# Side-chain swaps in a minibinder against a molybdopterin synthase sulfur carrier subunit

The target is the molybdopterin synthase sulfur carrier subunit of an Acidobacteriota bacterium.

Target sequence: MKVTMRYFARVAELTGCQDQQLELAPGTTAGQALAEVARRHPALGATGFSPLLAVNREHAAASRVLADGDEVAIFPPVSGG

Starting binder sequence: SLSWEEKKKIFLEKLKERIKNLSEKDKKKIISAFEKILESAEKTGDKDSALEIIEYMAGSPKLKKQGGEKIVEDFKNAFFQ

In silico complex, binder last:
């Protein structure tokens, strides 16, 4: 299944791009897609960030199961310190 | 001039009024998401990225129906004036 990642603010800086196509196994969640992005972009994974997620422009929990053609946006939350 | 906290308060009050007819569950999710976006922007000083994210989320089906363009305008008036 194919999804479009959208990266905002510092996330875009750390990935080096504003968007990216991912091919994911059926049943992949938004949180699992985030983990894959963090693996592909070490600068992002190294920050220990806990981003806000949206699916098709709506805030979504990491447990949200993705569908083919979904758009997954990642933007940073306020860090704890 | 107004502090960031004062500007955030003004914007969030206007947002609450614009979405008052949504379910309590939807209102809480939307308010929480926008609070996190604003807090991240405060920490980074990056109002331009916050505007991008708010424009993105205001384009969601639920917020479009509640006057998403006016939500964006409220943000600009609070933070870019």
């Amino acid at each position: 299944m194919k999804v479009t990642m959208r990266y905002f603010a510092r996330v875009a800086e750390l990935t080096g791009c504003q968007d990216q196509q991912l091919e994911l196994a059926p049943g992949t969640t938004a949180g699992q897609a985030l983990a894959e992005v963090a693996r592909r972009h070490p600068a992002l994974g190294a920050t220990g960030f806990s981003p806000l997620l949206a699916v098709n422009r709506e805030h979504a929990a990491a447990s949200r199961v993705l569908a083919d053609g979904d758009e997954v946006a990642i933007f940073p939350p306020v860090s704890g310190g | 001039s107004l502090s960031w906290e004062e500007k955030k308060k003004i914007f969030l009050e206007k947002l609450k009024e614009r979405i008052k007819n949504l379910s309590e569950k939807d209102k809480k999710k939307i308010i929480s998401a926008f609070e996190k976006i604003l807090e991240s922007a405060e920490k980074t000083g990056d109002k331009d990225s916050a505007l991008e994210i708010i424009e993105y989320m205001a384009g969601s089906p639920k917020l479009k129906k509640q006057g998403g363009e006016k939500i964006v305008e409220d943000f600009k008036n609070a933070f870019f004036q």

All structures and effects on binding described here come from computational prediction, not from laboratory measurement.

## Helices 2 and 3 against the target's strands and loops

The first candidate carries Y56F and P61N. The binder's Tyr56, in helix 3, rests against target Phe8, Arg57, Glu71, Ala73 and Phe75 and hydrogen-bonds to Arg57 and Glu71, while Pro61 in helix 4 grazes target Glu58. Predicted affinity is essentially unchanged, so the starting sequence remains the working design. Phe56 loses the hydrogen bonds but keeps the packing and adds target Arg6, and Asn61 finds no lasting partner. The ring may matter more than its hydroxyl.

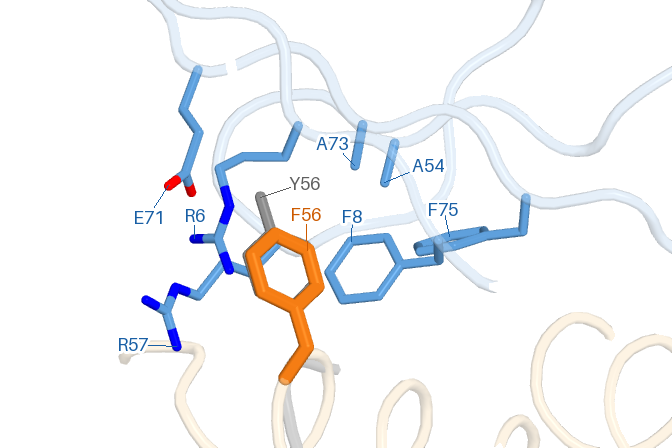
Y56F among target Phe8, Arg57, Glu71 and Phe75, with the old side chain gray, the new one orange and target residues blue. Throughout, dashed lines are the polar contacts of just the one model drawn; the text counts only contacts that most of the models share.

K36F replaces a helix 2 lysine lying against target Leu52. The candidate ranks about level and is set aside. Phe36 meets the same leucine, suggesting that lysine's hydrocarbon stem already supplies enough nonpolar surface.

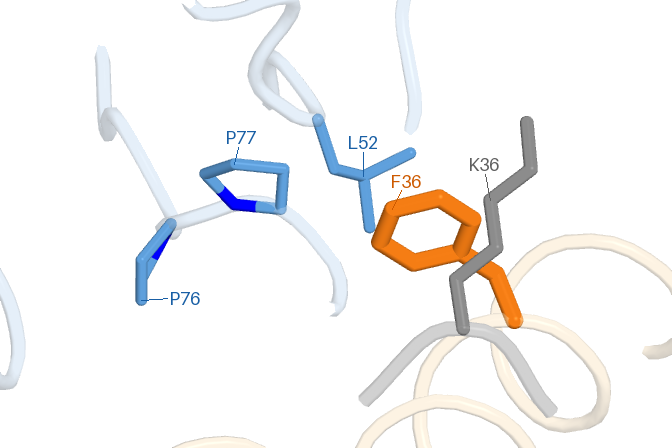
K36F beside target Leu52, Pro76 and Pro77.

E52A shortens a helix 3 glutamate that leans on target Phe8. The ranking holds steady, and the swap is not kept. Ala52 scarcely reaches the ring, so this contact probably contributes little.

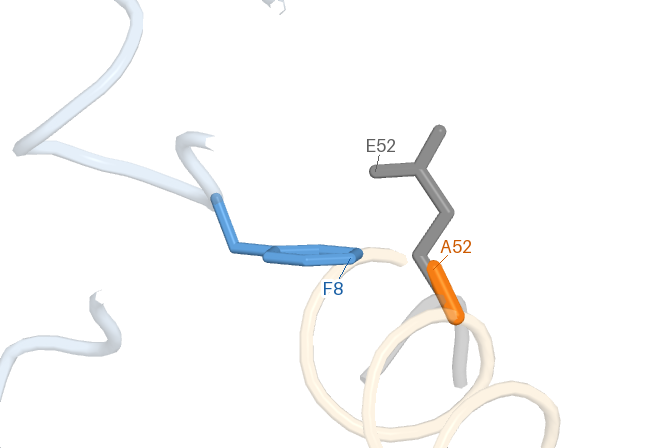
E52A beside target Phe8.

In helix 2, E39L changes a residue touching target Val78. Predicted affinity stays much the same, and Glu39 is retained. Leu39 also contacts the valine, but the more hydrophobic pairing brings no evident benefit.

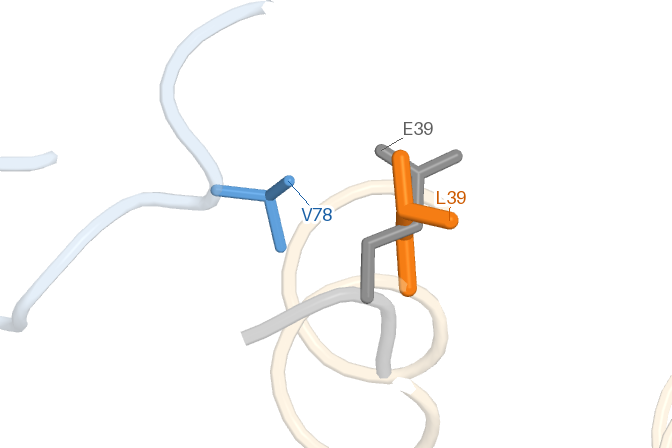
E39L beside target Val78.

The next candidate combines E39D, S40I, S49R and Y56F. The binder's Glu39 and Ser40 touch target Val78, Ser49 touches Ala9, and Tyr56 covers the strands around Phe8. It ranks lower and is dropped. Asp39 lets go of Val78 while Ile40 stays on it, Arg49 reaches target Pro76 and hydrogen-bonds to the Pro77 backbone, and Phe56 loses the bond to Glu71. Since Y56F was tolerated earlier, the other swaps are likelier causes, though none is isolated.

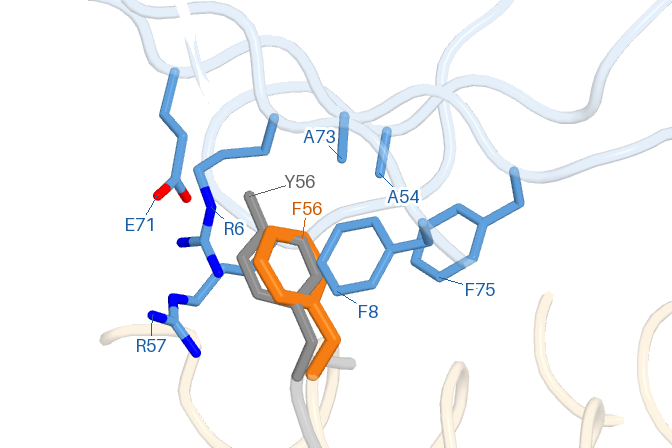
Y56F among target Phe8, Arg57, Glu71, Ala73 and Phe75.

K36R again alters the binder lysine on target Leu52. No appreciable change in rank follows, and the lysine stays. Arg36 keeps the contact, so long charged and aromatic side chains both seem to serve here.

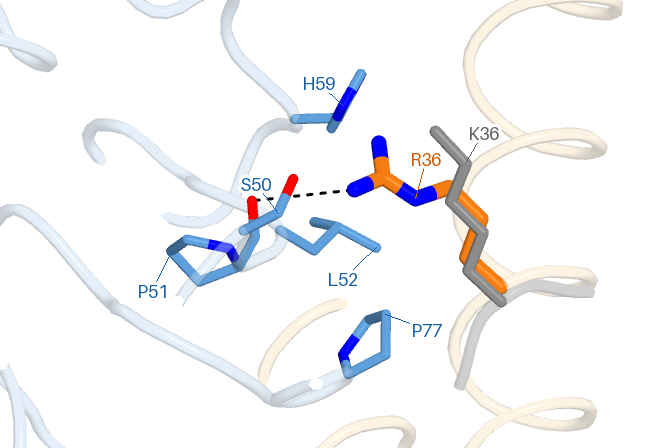
K36R near target Leu52, His59 and Pro77.

K36F is then paired with M57R, changing both that lysine and a helix 3 methionine nestled against target His59 and Phe75. Predicted affinity decreases sharply, and the pair is rejected. No reliable binding arrangement emerges. Because K36F alone was neutral, suspicion falls on the arginine, which would bring a charge to a largely nonpolar contact.

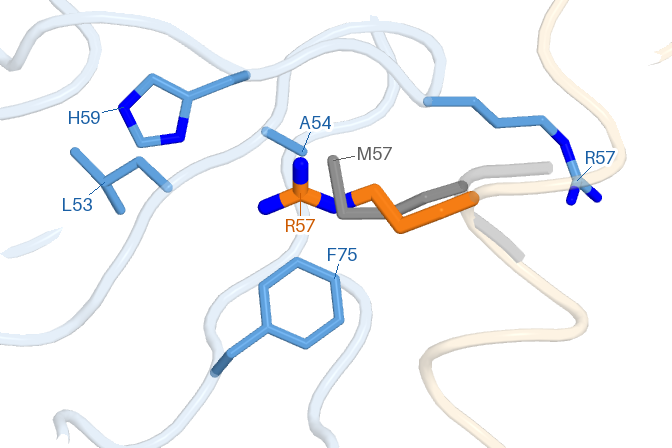
M57R near target Ala54, Arg57, His59 and Phe75.

## The rim, from His59 to the target's prolines

K29S shortens a helix 2 lysine that hydrogen-bonds to the backbone of target His59. This candidate ranks higher and becomes the working design. Ser29 hydrogen-bonds to His59 through both its own backbone and its side chain, and binder Lys62 gains contact with target Glu58. A small polar residue plausibly lets the helix settle against the histidine.

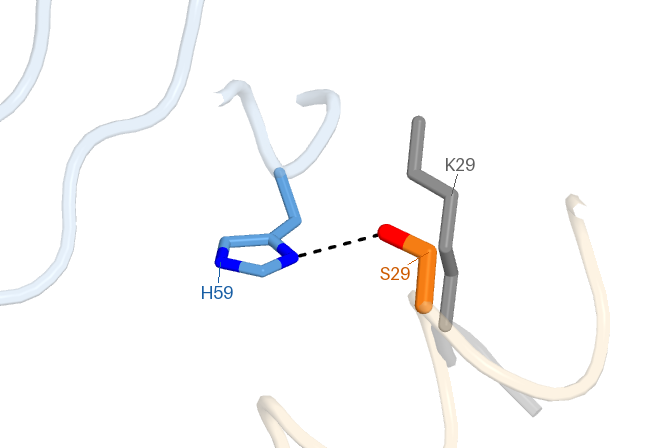
K29S beside target His59.

G59N adds a side chain at the end of helix 3, where the binder's glycine just brushes target Arg57. With predicted affinity about the same, the glycine stays. Asn59 makes fuller contact with the arginine, apparently to little effect.

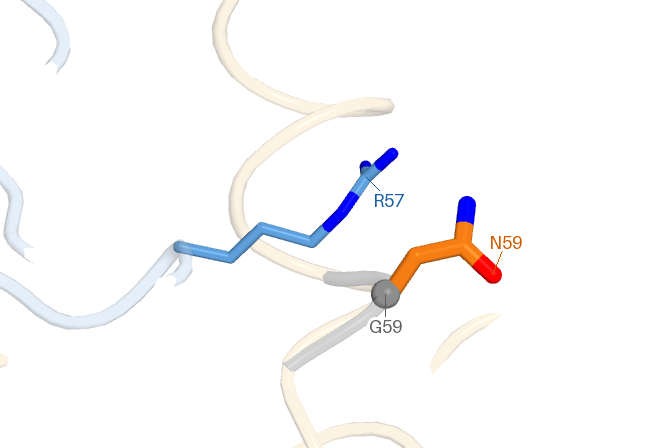
G59N beside target Arg57.

I37F enlarges a helix 2 residue that now only skims target Leu52. The candidate ranks far lower and is discarded. Phe37 gets no better hold on the leucine, while binder Ser29 and Met57 lose their contacts with target His59. The bulky ring probably disturbs how the helices sit.

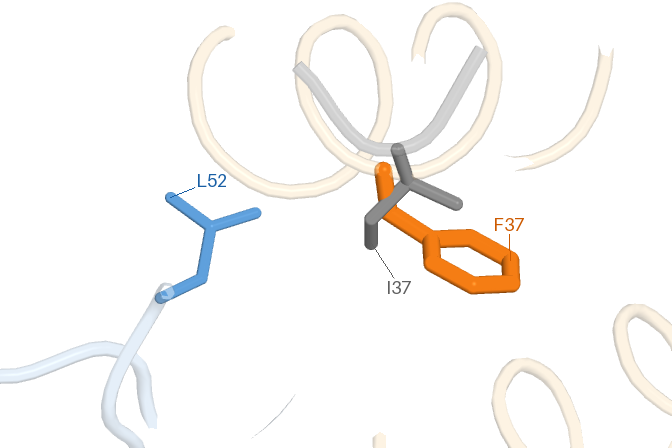
I37F beside target Leu52.

S40N and E55D come together. The binder's Ser40 now lies against target Pro77, and Glu55 in helix 3 lightly touches Arg57. Predicted affinity increases greatly, and both swaps enter the working design. Asn40 only grazes target Pro76 and Pro77, and Asp55 remains marginal to Arg57. These contacts do not explain the gain, and neither swap can be credited alone.

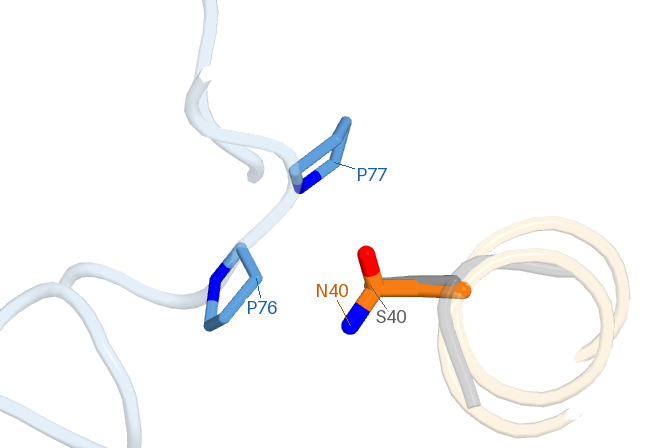
S40N beside target Pro76 and Pro77.

## Helix 3 and the following loop

A further candidate carries M57L, S60W, P61Q and Q66E. The binder's Met57 touches target His59 and Phe75, and Ser60 in the loop touches Arg57. In helix 4, Pro61 brushes target Asn56 and Gln66 has no regular partner. The candidate ranks higher, and the whole set is carried forward. Leu57 keeps only Phe75, Trp60 spreads across target Arg57 and Glu58, and Gln61 and Glu66 make no lasting contact. Binder Lys62 loses a salt bridge to Glu58. The broad tryptophan ring may more than compensate, but its share cannot be separated.

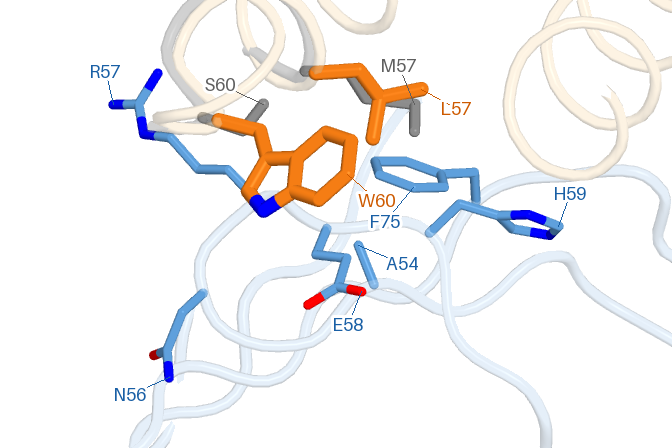
M57L and S60W near target Arg57, Glu58, His59 and Phe75.

A33M and Y56Q alter the helix 2 alanine against target His59 and the tyrosine spanning the target's strands and Arg57. Predicted affinity decreases steeply, so neither is kept. The binder adopts a different pose, with Met33 on target Leu52 and His59, and Gln56 on Phe8 and Ala9, hydrogen-bonded to the latter's backbone. Loss of the ring, crowding by methionine, or both could be responsible.

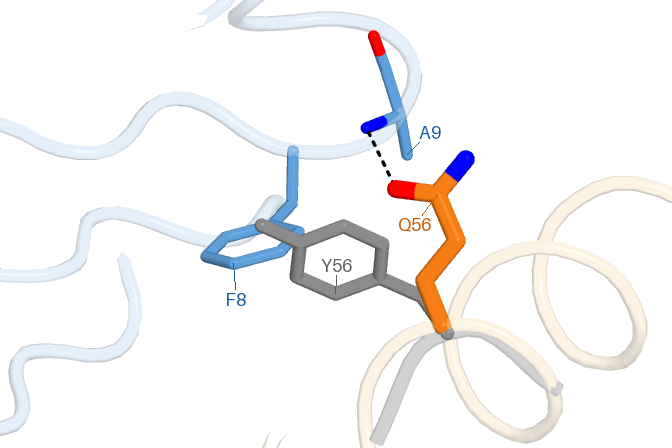
Y56Q near target Phe8 and Ala9, with the working design overlaid on the candidate's pose.

N40K, I53L, Y56N and L57F arrive as a group. The binder's Asn40 grazes the target prolines, Ile53 in helix 3 sits on Phe8 and Phe75, Tyr56 spans the strands, and Leu57 touches Phe75. The candidate ranks far lower and is abandoned. Its placement on the target is too uncertain to read contacts from. Reshaping so much of the hydrophobic face at once probably spoils the fit.

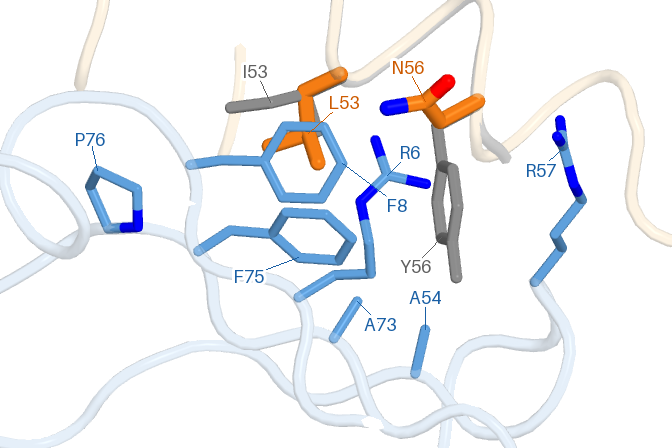
Y56N and I53L near target Phe8, Arg57 and Phe75, with the candidate overlaid on the working design's pose.

Another candidate joins N40K and I53L to S49A and W60S. Besides the proline and phenylalanine contacts just described, this affects the binder's Ser49, barely on target Ala9, and Trp60, across Arg57 and Glu58. Predicted affinity decreases greatly, leaving the working design as it is. Lys40 reaches target Pro77 and Val78, Ala49 loses contact, and Ser60 keeps only Arg57. Leu53 trades target Phe8 for Leu52, and binder Leu57 comes off Phe75. Disturbed packing on the phenylalanines is a plausible cause.

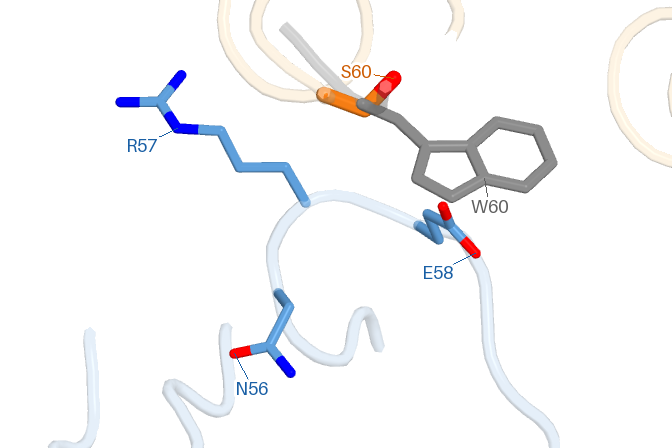
W60S beside target Asn56, Arg57 and Glu58.

W60S next appears with S49E, K76R and F79Y. The binder's Trp60 covers target Arg57 and Glu58, Ser49 skims Ala9, and Lys76 and Phe79 in helix 5 have no steady target partner. This combination ranks lower and is not adopted. Glu49 leans on Ala9, Ser60 touches the same residues as tryptophan, binder Lys62 regains its salt bridge, and helix 5 stays uninvolved. Serine's smaller surface may cost something, although the other swaps cloud that reading.

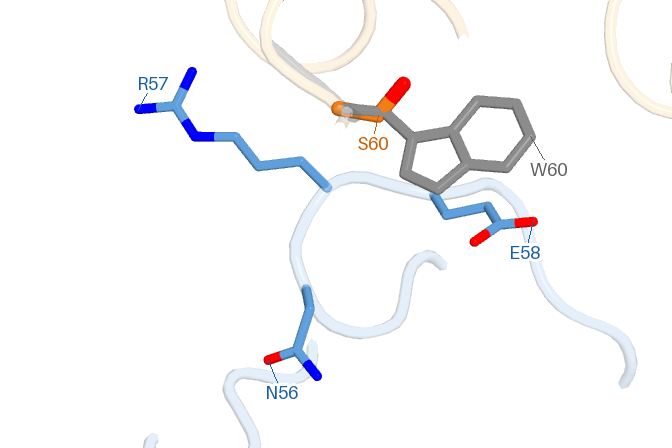
W60S next to target Asn56, Arg57 and Glu58.

Y56V and L57V shrink the binder's strand-spanning tyrosine and its neighbour on target Phe75. A large decrease in predicted affinity rules them out. No dependable pose is found. Valine is hydrophobic but short and less suited to helices, so it may neither cover this surface nor support helix 3.

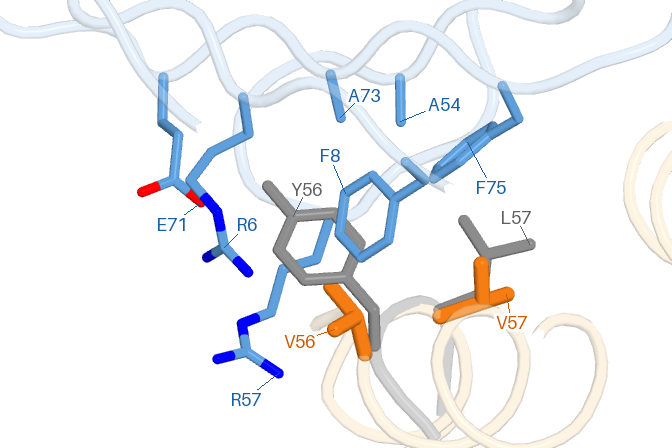
Y56V and L57V near target Phe8, Arg57 and Phe75, with the candidate overlaid on the working design's pose.

L22A, S29E, L57R and W60S are made together. The binder's Leu22, in a loop, has no stable target contact, Ser29 hydrogen-bonds to target His59, Leu57 touches Phe75, and Trp60 covers Arg57 and Glu58. The candidate ranks far lower and is passed over. Glu29 touches His59 without the hydrogen bonds, and binder Ala33 loses that histidine. The new arginine contacts target Glu58 and Phe75 and bonds to the backbone of target Arg57, while Ala22 and Ser60 keep their predecessors' contact patterns. The loosened hold on His59 and the charge beside Phe75 may both contribute.

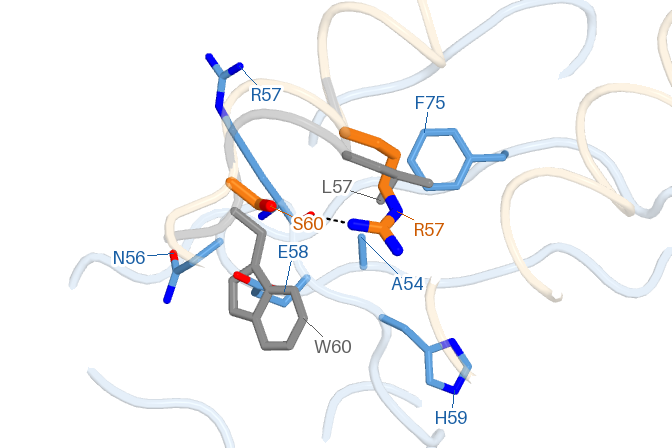
L57R and W60S near target Arg57, Glu58, His59 and Phe75.

I53L by itself changes the binder isoleucine on target Phe8 and Phe75 to its isomer. Predicted affinity decreases sharply, and isoleucine is retained. Leu53 touches the same rings, so contacts alone do not explain the loss, though the position of the side-chain branch may be critical. This swap could account for much of the decline in the earlier candidates containing it.

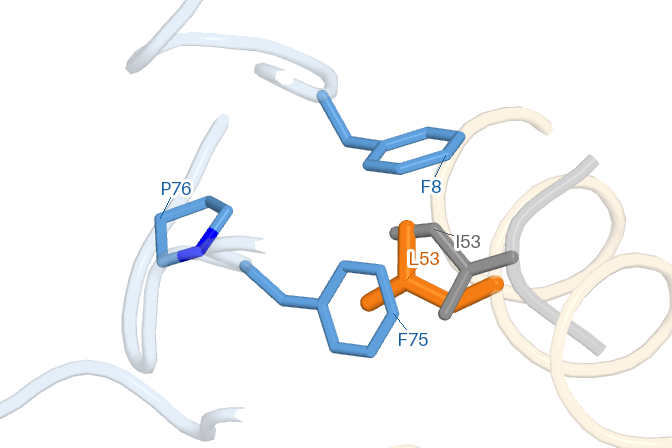
I53L beside target Phe8, Phe75 and Pro76.

## The assembled interface

The best design carries K29S, S40N, E55D, M57L, S60W, P61Q and Q66E. It ranks far higher than the start, and its interface is predicted with confidence.

Final binder sequence: SLSWEEKKKIFLEKLKERIKNLSEKDKKSIISAFEKILENAEKTGDKDSALEIIDYLAGWQKLKKEGGEKIVEDFKNAFFQ

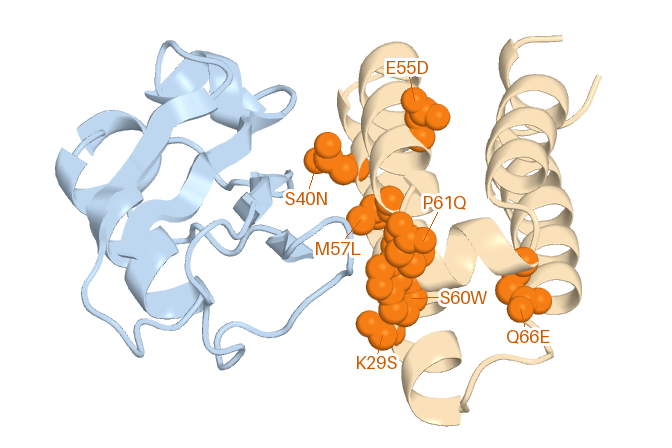
The final complex, with the target pale blue, the binder pale orange and side chains that differ from the start as orange spheres.

The predictions favor a binder whose helix 3 covers target Phe8 and Phe75, with isoleucine at binder position 53, an aromatic ring at 56, and leucine or methionine at 57. Along the rim, they favor serine at 29 to hydrogen-bond with target His59, and retaining Ala33 and Ile37 in helix 2. Trp60 over target Arg57 and Glu58, and the Asn40 and Asp55 pair, are favored too, although their gains come only in combinations. Binder positions 36, 39, 52 and 59 tolerate the single swaps tried without benefiting from them.

The clearest things to avoid are leucine at binder position 53 and phenylalanine at 37. Candidates with a nonaromatic residue at 56 or arginine at 57 also consistently rank far lower, though always alongside other swaps.